A binder for this site has to satisfy a mixed surface, where strands carrying leucine, isoleucine, valine and phenylalanine lie beside acidic and basic side chains. The chemical problem is to cover the greasy groups without stranding a charge or an unpaired backbone amide. The target is a peptidase S24/S26A/S26B/S26C domain-containing protein from Micromonosporaceae, and the binder is a nanobody. All structures and binding outcomes here are computed, and none is measured in the lab.

Target sequence: MTIPADQDPDDELALPEALVGHGTLFALTVRGDSMIGAAIRDGDIVVVRRQQTADSGDIVAALVDGETTVAGYRVRDGRAELVPRNPAYDAIPGEGAEILGKVVSVVRRI

Starting nanobody: QVQLQESGGGLVQAGGSLRLSCAASGSLSRIYTMGWYRQAPGKQREFVAISAGKLRIYAGSVKGRFTISRDNAKNTVYLQMNSLEPEDTAVYYCNVAQSGVEYWGQGTQVTVSA

This is the structural model for those sequences.
């Protein structure tokens, strides 16, 4: 599917205020298939609300070893883990990971 | 490390238009998000619009009246504000987010008179 160069009506959306709150937003392009179990595919754009903490069950953007990663967030036995939503991938220890924010929307161009 | 300079604010009558600009300079990464937020007196800052790549996201209250655009060669984001109403009166702030860090401009006042 070819997307026009400068302006594309399919690239515009509105977010409800309840989803955004009073925080700030940024967006990331997903690379790879580690989140397909959450219906997030290679090339999708995730919209992230900037925050430094997360609850168990959230999908987060996090900085791990200098790389930005999108993963599920889980606390087990008092330890945080980053959990890909794909059985082919292992959970990543949360120590040393920096939470960049919570994923609040996923945008896919069809 | 990133400096932001807003311009284009001012006084306008209801129904009028203004165009805000925000030029970014300094240590910009290849991929960053630019956007606009606003704060009216006595209220919390609220989201207006962001531009990330070709994606444009708006607050529901401004969709259809405001248009965000971006000139990547100039590291500049614009907010075209049409059909302005007194409720749009606020200080408008430019924001850049990159690599878990965000930067803010000083703000530009927009005042819409009845």
């Amino acid at each position: 599917m070819t997307i026009p160069a400068d302006q594309d009506p399919d690239d515009e959306l509105a977010l409800p205020e309840a989803l955004v709150g009073h925080g700030t937003l940024f967006a990331l392009t997903v690379r790879g298939d580690s989140m397909i179990g959450a219906a997030i595919r290679d090339g999708d754009i995730v919209v992230v609300r900037r925050q430094q903490t997360a609850d168990s069950g959230d999908i987060v953007a996090a900085l791990v070893d200098g790389e930005t990663t999108v993963a599920g967030y889980r606390v087990r036995d008092g330890r945080a883990e980053l959990v890909p939503r794909n059985p082919a991938y292992d959970a990543i220890p949360g120590e040393g990971a920096e939470i960049l924010g919570k994923v609040v929307s996923v945008v896919r161009r069809i | 490390q990133v400096q932001l300079q807003e311009s284009g604010g001012g006084l306008v009558q209801a129904g009028g238009s203004l165009r805000l600009s925000c030029a970014a300079s300094g240590s910009l990464s290849r991929i960053y998000t630019m956007g606009w937020y606003r704060q009216a007196p006595g209220k919390q800052r609220e989201f207006v619009a962001i531009s990330a790549g070709k994606l444009r996201i708006y607050a529901g209250s401004v969709k259809g009246r405001f248009t965000i655009s971006r000139d990547n060669a100039k590291n500049t984001v614009y907010l075209q504000m049409n059909s302005l109403e007194p409720e749009d009166t606020a200080v408008y702030y430019c924001n850049v987010a990159q690599s878990g860090v965000e930067y803010w401009g000083q703000g530009t006042q927009v005042t819409v008179s009845a």

Numbering runs sequentially along each chain, not by an antibody scheme. Each mutant is made from the best design so far, called the parent, and compared with it. Edited positions always belong to the binder.

We begin with Ala52Leu + Ile57His, both in CDR2. Ala52 only grazes target Ala27, while Ile57 packs against target Leu13, Leu15 and Val47. According to the prediction, the pair makes the binder far worse at holding the target. No reliable pose emerges. A polar imidazole probably suits that aliphatic patch poorly, although the larger leucine could also contribute.

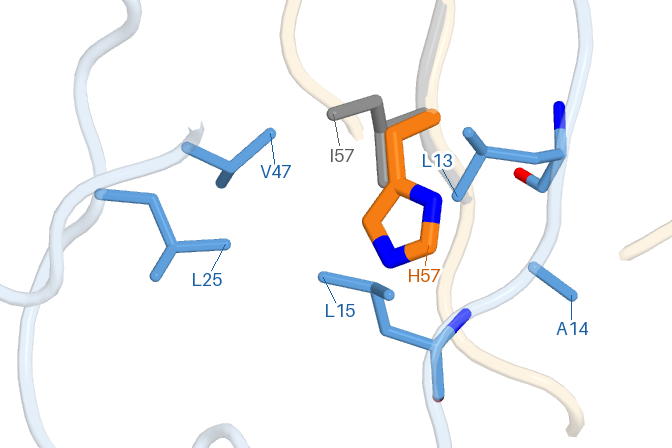
Ile57His overlaid on the parent's pose near target Leu13, Leu15 and Val47, with the old side chain gray, the new one orange and target residues blue. These views use one predicted model apiece and draw its polar contacts as dashes; some don't hold up in repeat predictions, and the text doesn't count them.

In Lys54Ile + Glu102Asn, the CDR2 lysine has only marginal contact with target Asp11 and Arg109. Glu102, in CDR3, hydrogen-bonds to target Thr24 and forms a salt bridge with target Arg50, against which it also packs. Predicted binding is a large loss relative to the parent. The mutant has no dependable placement. Neutral asparagine cannot keep the salt bridge, which is a plausible cause, but the two edits are not separated.

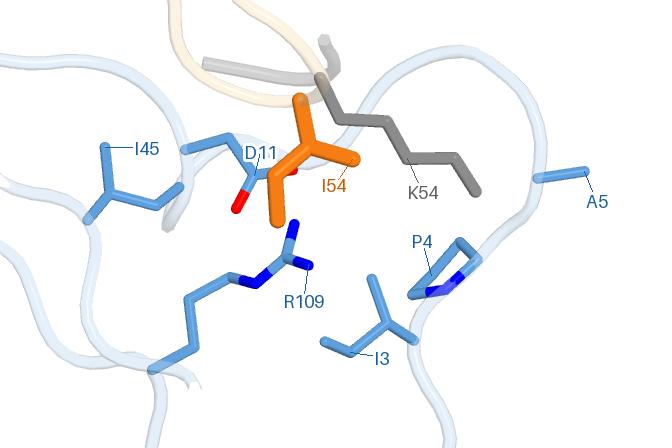
Lys54Ile overlaid on the parent's pose near target Asp11, Ile45 and Arg109.

Gly53Thr + Ala97Val changes a CDR2 glycine with no steady contact and a CDR3 alanine resting on target Phe26. Against the parent, the mutant is computed to bind more strongly. Val97 still meets Phe26, and Thr53 just brushes target Ile45. Valine may cover more of the aromatic ring, and threonine may restrain the loop, so neither gets sole credit. Both edits carry forward, and in this new parent binder Arg56 forms salt bridges with target Asp10 and Glu12.

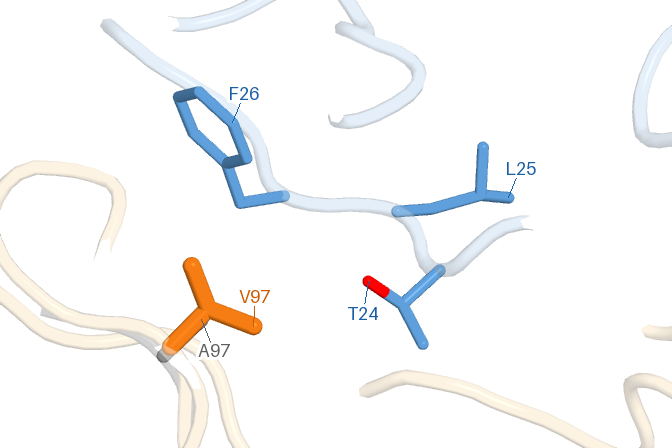
Ala97Val beside target Thr24, Leu25 and Phe26.

Next is Arg56Leu + Val97Thr. Besides its salt bridges, Arg56 in CDR2 pairs its backbone with target Asp11 and Leu13, while Val97 lies on target Phe26. The modelled interface is much less stable. The pose shifts, and Leu56 touches target Glu12 but now pairs with target Leu13 and Leu15. Binder Leu55 loses target Asp11, and binder Ile57 and Lys63 lose target Leu13. Thr97 stays on Phe26. Removing the positive charge may let the strand slip, and a hydroxyl may suit the ring less well than a methyl.

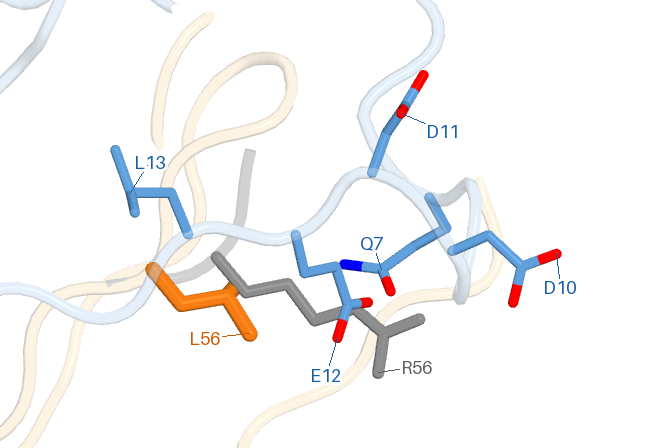
Arg56Leu beside target Asp10, Asp11, Glu12 and Leu13.

Leu55Phe + Arg56Phe replaces the CDR2 leucine that packs on target Asp11 and Val107, together with the salt-bridging arginine. This entry is a predicted regression from the parent. Phe55 keeps both contacts and adds target Ile45, but Phe56 retains only the backbone hydrogen bonds. In the binder's framework, Phe47 loses target Val20 and Lys63 loses target Leu13. The added packing apparently cannot make up for the missing charge pairs.

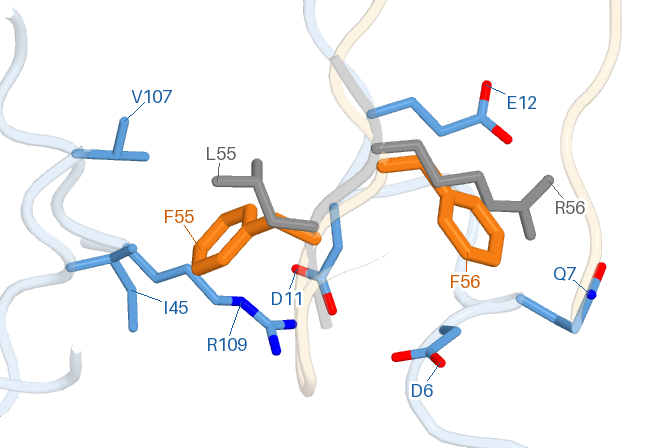
Leu55Phe + Arg56Phe near target Asp11, Glu12, Ile45 and Val107.

Leu55Asp + Arg56Gly edits the same two residues, one lying on target Asp11 and Val107, the other bridging to target Asp10 and Glu12. The prediction makes this binder worse at holding the target. Asp55 finds no steady partner, Gly56 scarcely reaches target Glu12 and Leu13, and binder Lys63 again loses Leu13. A carboxylate is probably unwelcome between acidic and greasy neighbors, and flexible glycine may weaken the strand pairing.

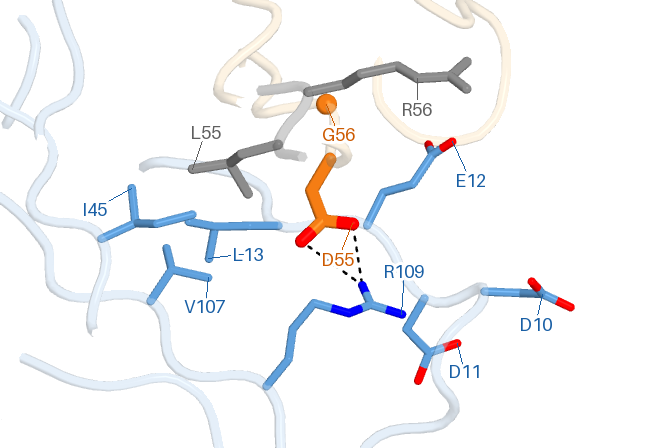
Leu55Asp + Arg56Gly near target Asp10, Asp11, Glu12 and Val107.

Thr33Ile + Val97Ala alters two residues that pack on target Phe26. Thr33, in CDR1, also hydrogen-bonds to the backbone of target Ala27. For binding, the computed result is a large loss relative to the parent, with no trustworthy pose. Since the starting design docks with Ala97, suspicion falls mainly on Ile33, which lacks the hydroxyl for that hydrogen bond.

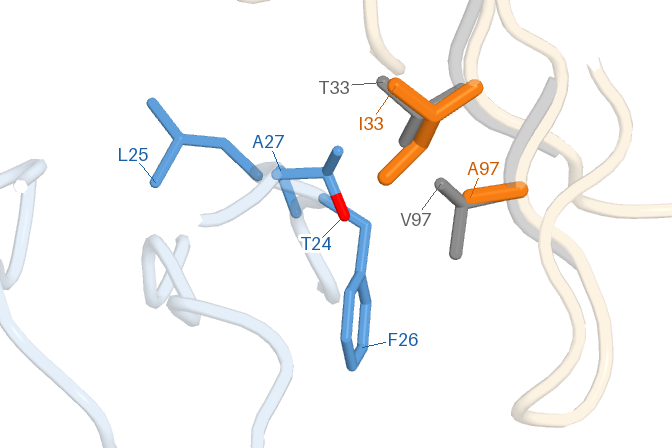
Thr33Ile + Val97Ala overlaid on the parent's pose near target Phe26 and Ala27.

In Ile57Asn + Gly100Asp, the isoleucine sits on target Leu13, Leu15 and Val47, and the CDR3 glycine hydrogen-bonds through its backbone to target Arg50. Compared with the parent, expected binding is far weaker. The model cannot settle on a pose. An amide would make poor use of the hydrophobic patch, and aspartate, despite the nearby arginine, may not tolerate the glycine's backbone shape.

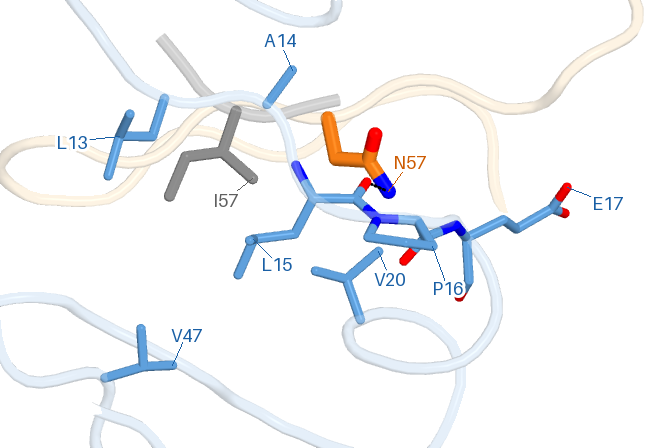
Ile57Asn with target Leu13, Leu15, Val20 and Val47.

Ile57Thr + Tyr58Pro changes that same hydrophobic contact and its CDR2 neighbor, which packs on target Glu12 and pairs its backbone with target Leu13 and Leu15. The interface is predicted to be far less stable, and no convincing pose is found. Proline has no amide hydrogen to donate, so it likely interrupts the pairing, while threonine offers less nonpolar surface than isoleucine.

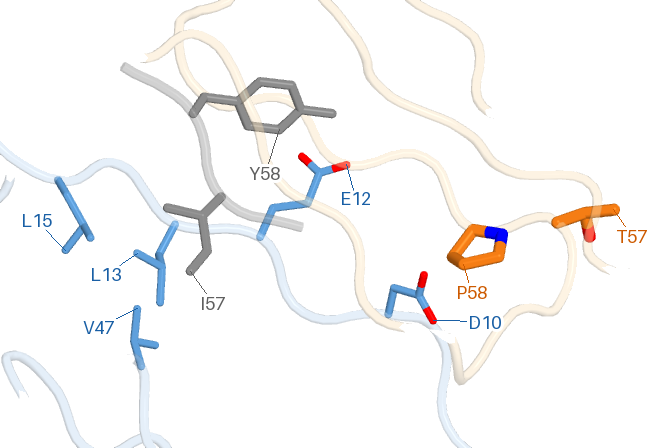
Ile57Thr + Tyr58Pro overlaid on the parent's pose near target Glu12, Leu13, Leu15 and Val47.

With Thr33Leu + Glu102Asp, the original contacts are threonine's to target Phe26 and Ala27, and glutamate's to target Thr24 and Arg50. The entry is a severe predicted regression from the parent. Its placement is too uncertain to read contacts from. Leucine, like isoleucine before it, removes the hydroxyl at 33, whereas aspartate keeps the charge at 102 with a shorter reach.

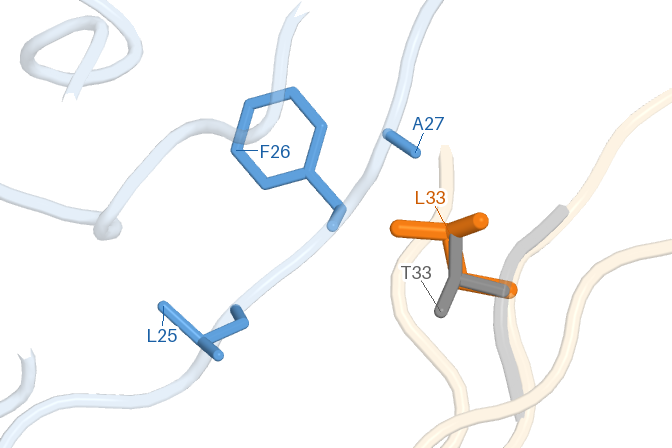
Thr33Leu overlaid on the parent's pose near target Leu25, Phe26 and Ala27.

Leu55Tyr + Glu102Trp puts aromatic rings where leucine meets target Asp11 and Val107 and glutamate meets target Thr24 and Arg50. According to the prediction, the binder becomes much worse at holding the target. No pose is credible. A mutant with Phe55 does dock, so the bulky, uncharged tryptophan is the likelier cause, though tyrosine's hydroxyl may matter too.

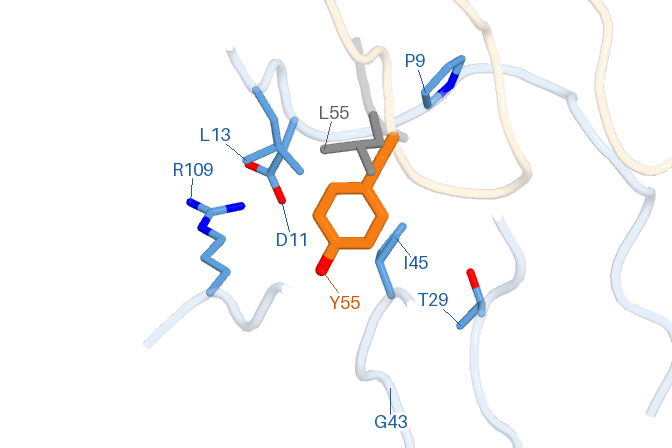
Leu55Tyr with target Asp11, Leu13, Ile45 and Arg109.

Ile31Asn + Leu55Ile combines a CDR1 residue that has no steady target contact with the leucine on target Asp11 and Val107. The computed result for binding is a gain over the parent. Asn31 also stays clear of the target, while Ile55 leaves Asp11 and packs on target Leu13, Ile45 and Val107. That wholly hydrophobic setting may suit it, and its β-branching favors a strand. The contacts reveal no role for Asn31, but one cannot be excluded. Both edits join the parent.

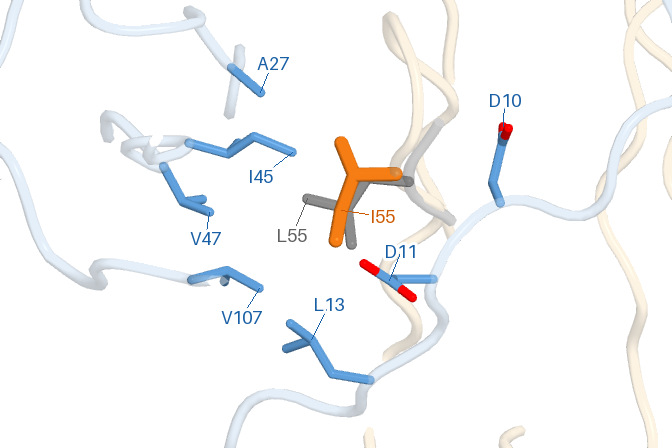
Leu55Ile among target Asp11, Leu13, Ile45 and Val107.

In Ile50Tyr + Ser99Asp, the CDR2 isoleucine packs on target Leu25, and the CDR3 serine lightly touches target Leu100. Set against the parent, the mutant is predicted to bind far more weakly. It has no well-defined pose. Tyrosine may be too large for the space over Leu25, or the new charge may be awkward beside a leucine.

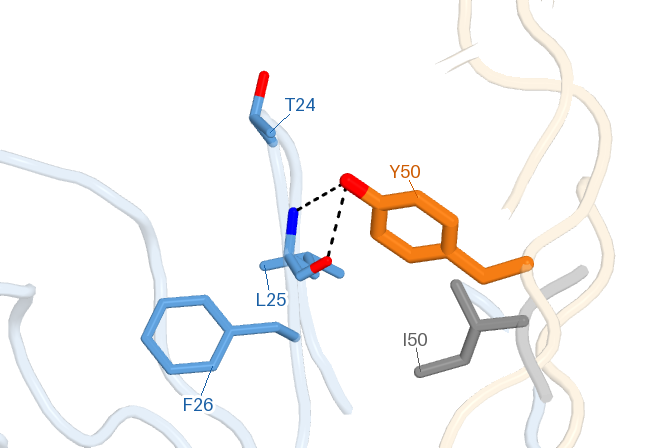
Ile50Tyr with target Thr24, Leu25 and Phe26.

Ile55Leu + Glu102Asp edits the isoleucine on target Leu13, Ile45 and Val107 and the glutamate bonded to target Thr24 and Arg50. The modelled interface is about as stable as before, and the parent is kept. Leu55 holds all three contacts and adds target Asp11, while Asp102 preserves both the hydrogen bond and the salt bridge. Either acid therefore seems workable, which points to Thr33Leu as the trouble in the earlier Asp102 mutant. The tie also cautions against crediting Ile55 alone for the previous gain.

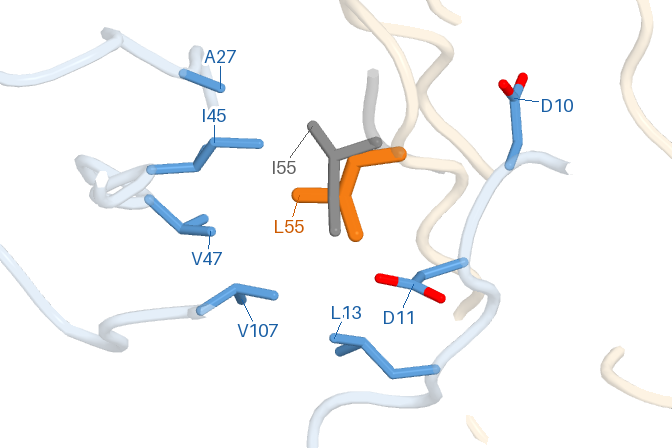
Ile55Leu among target Asp11, Leu13, Ile45 and Val107.

Ile55Gly + Glu102Met revisits those contacts, with target Leu13, Ile45 and Val107 at one end and target Thr24 and Arg50 at the other. This entry is a steep predicted regression from the parent, and it yields no reliable pose. Glycine has no side chain to pack and methionine has no charge, so two anchors probably go at once.

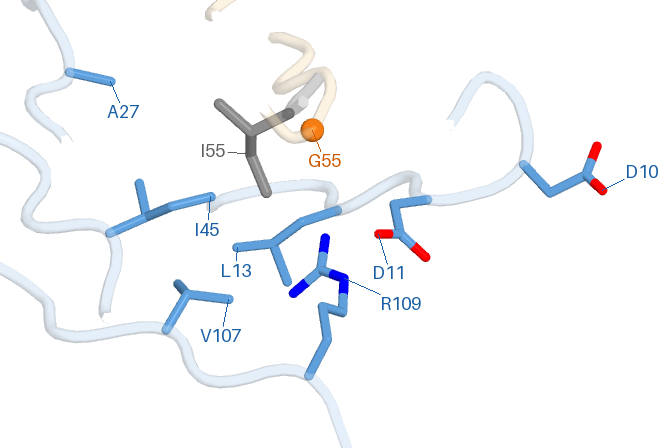
Ile55Gly with target Leu13, Ile45 and Val107.

In Ile57Phe + Tyr58Asp, the isoleucine covers target Leu13, Leu15 and Val47, and the tyrosine lies on target Glu12 while pairing with the target backbone. The prediction makes the binder far worse at holding the target. Phe57 extends its packing to target Ile45 and Val107, and Asp58 keeps the backbone bonds but sits near the like charge of Glu12. Binder Ile55 loses Val107, binder Arg56 stops packing on target Asp10, and binder Lys54 trades a backbone bond with target Asp11 for one with target Arg109. Repulsion and crowding are both plausible, and a wider spread of contacts need not mean a better fit.

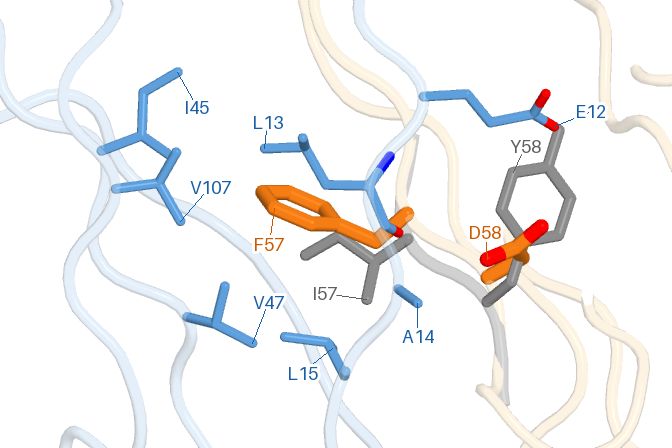
Ile57Phe + Tyr58Asp near target Glu12, Leu13, Leu15, Ile45 and Val107.

Ile55Ala + Arg56Thr replaces the isoleucine on target Leu13, Ile45 and Val107 and the arginine bridging to target Asp10 and Glu12. Computed binding is a loss relative to the parent. Ala55 reaches only Ile45. Thr56 keeps the backbone pairing and touches Glu12 but makes no salt bridge, and binder Lys54 loses its backbone bond to target Asp11. The strand seems to stay paired, with less help from its side chains.

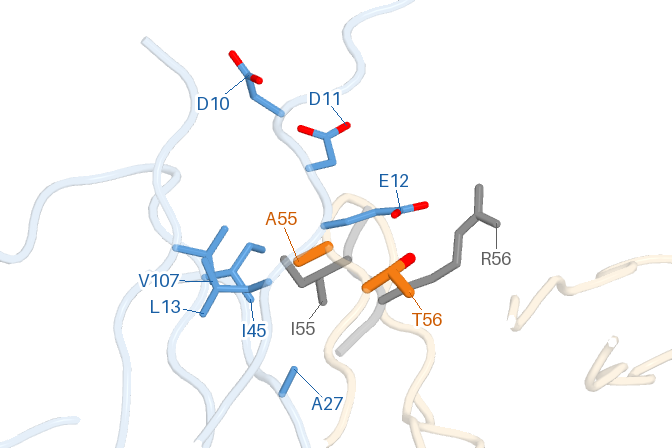
Ile55Ala + Arg56Thr near target Asp10, Glu12, Leu13, Ile45 and Val107.

The best design overall carries Ile31Asn + Gly53Thr + Leu55Ile + Ala97Val. It is predicted to bind far better than the starting nanobody, with moderate confidence in the modelled interface.

Final nanobody: QVQLQESGGGLVQAGGSLRLSCAASGSLSRNYTMGWYRQAPGKQREFVAISATKIRIYAGSVKGRFTISRDNAKNTVYLQMNSLEPEDTAVYYCNVVQSGVEYWGQGTQVTVSA

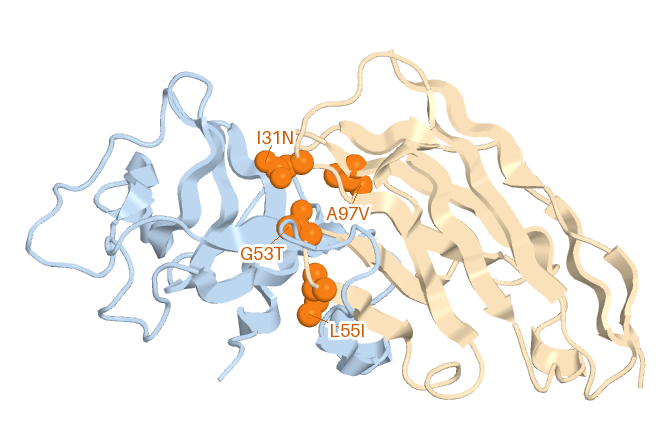
The whole final complex, with the target pale blue, the binder pale orange and side chains that differ from the start as orange spheres.

For this target, the predictions favor a CDR2 strand, binder residues 54 to 58, whose backbone pairs with target Asp11, Leu13 and Leu15. Along it they favor isoleucine or leucine at 55, arginine at 56 facing target Asp10 and Glu12, isoleucine at 57 on target Leu13, Leu15 and Val47, and tyrosine at 58. Around target Leu25, Phe26 and Ala27, they favor binder Ile50, a small hydrophobe such as Val97, and the hydroxyl of Thr33. Target Arg50 is best met by binder Gly100 and an acid at 102. Binder framework residues Tyr37, Gln44, Phe47, Lys63 and Trp104 also contact the target but are untested.

Because every mutant pairs two edits, these preferences are inferences. With that caution, the predictions argue against polar residues at 57, proline or an acid at 58, a tiny or acidic residue at 55, a large ring at 50, purely aliphatic replacements at 33, and removing the charge at 56 or 102.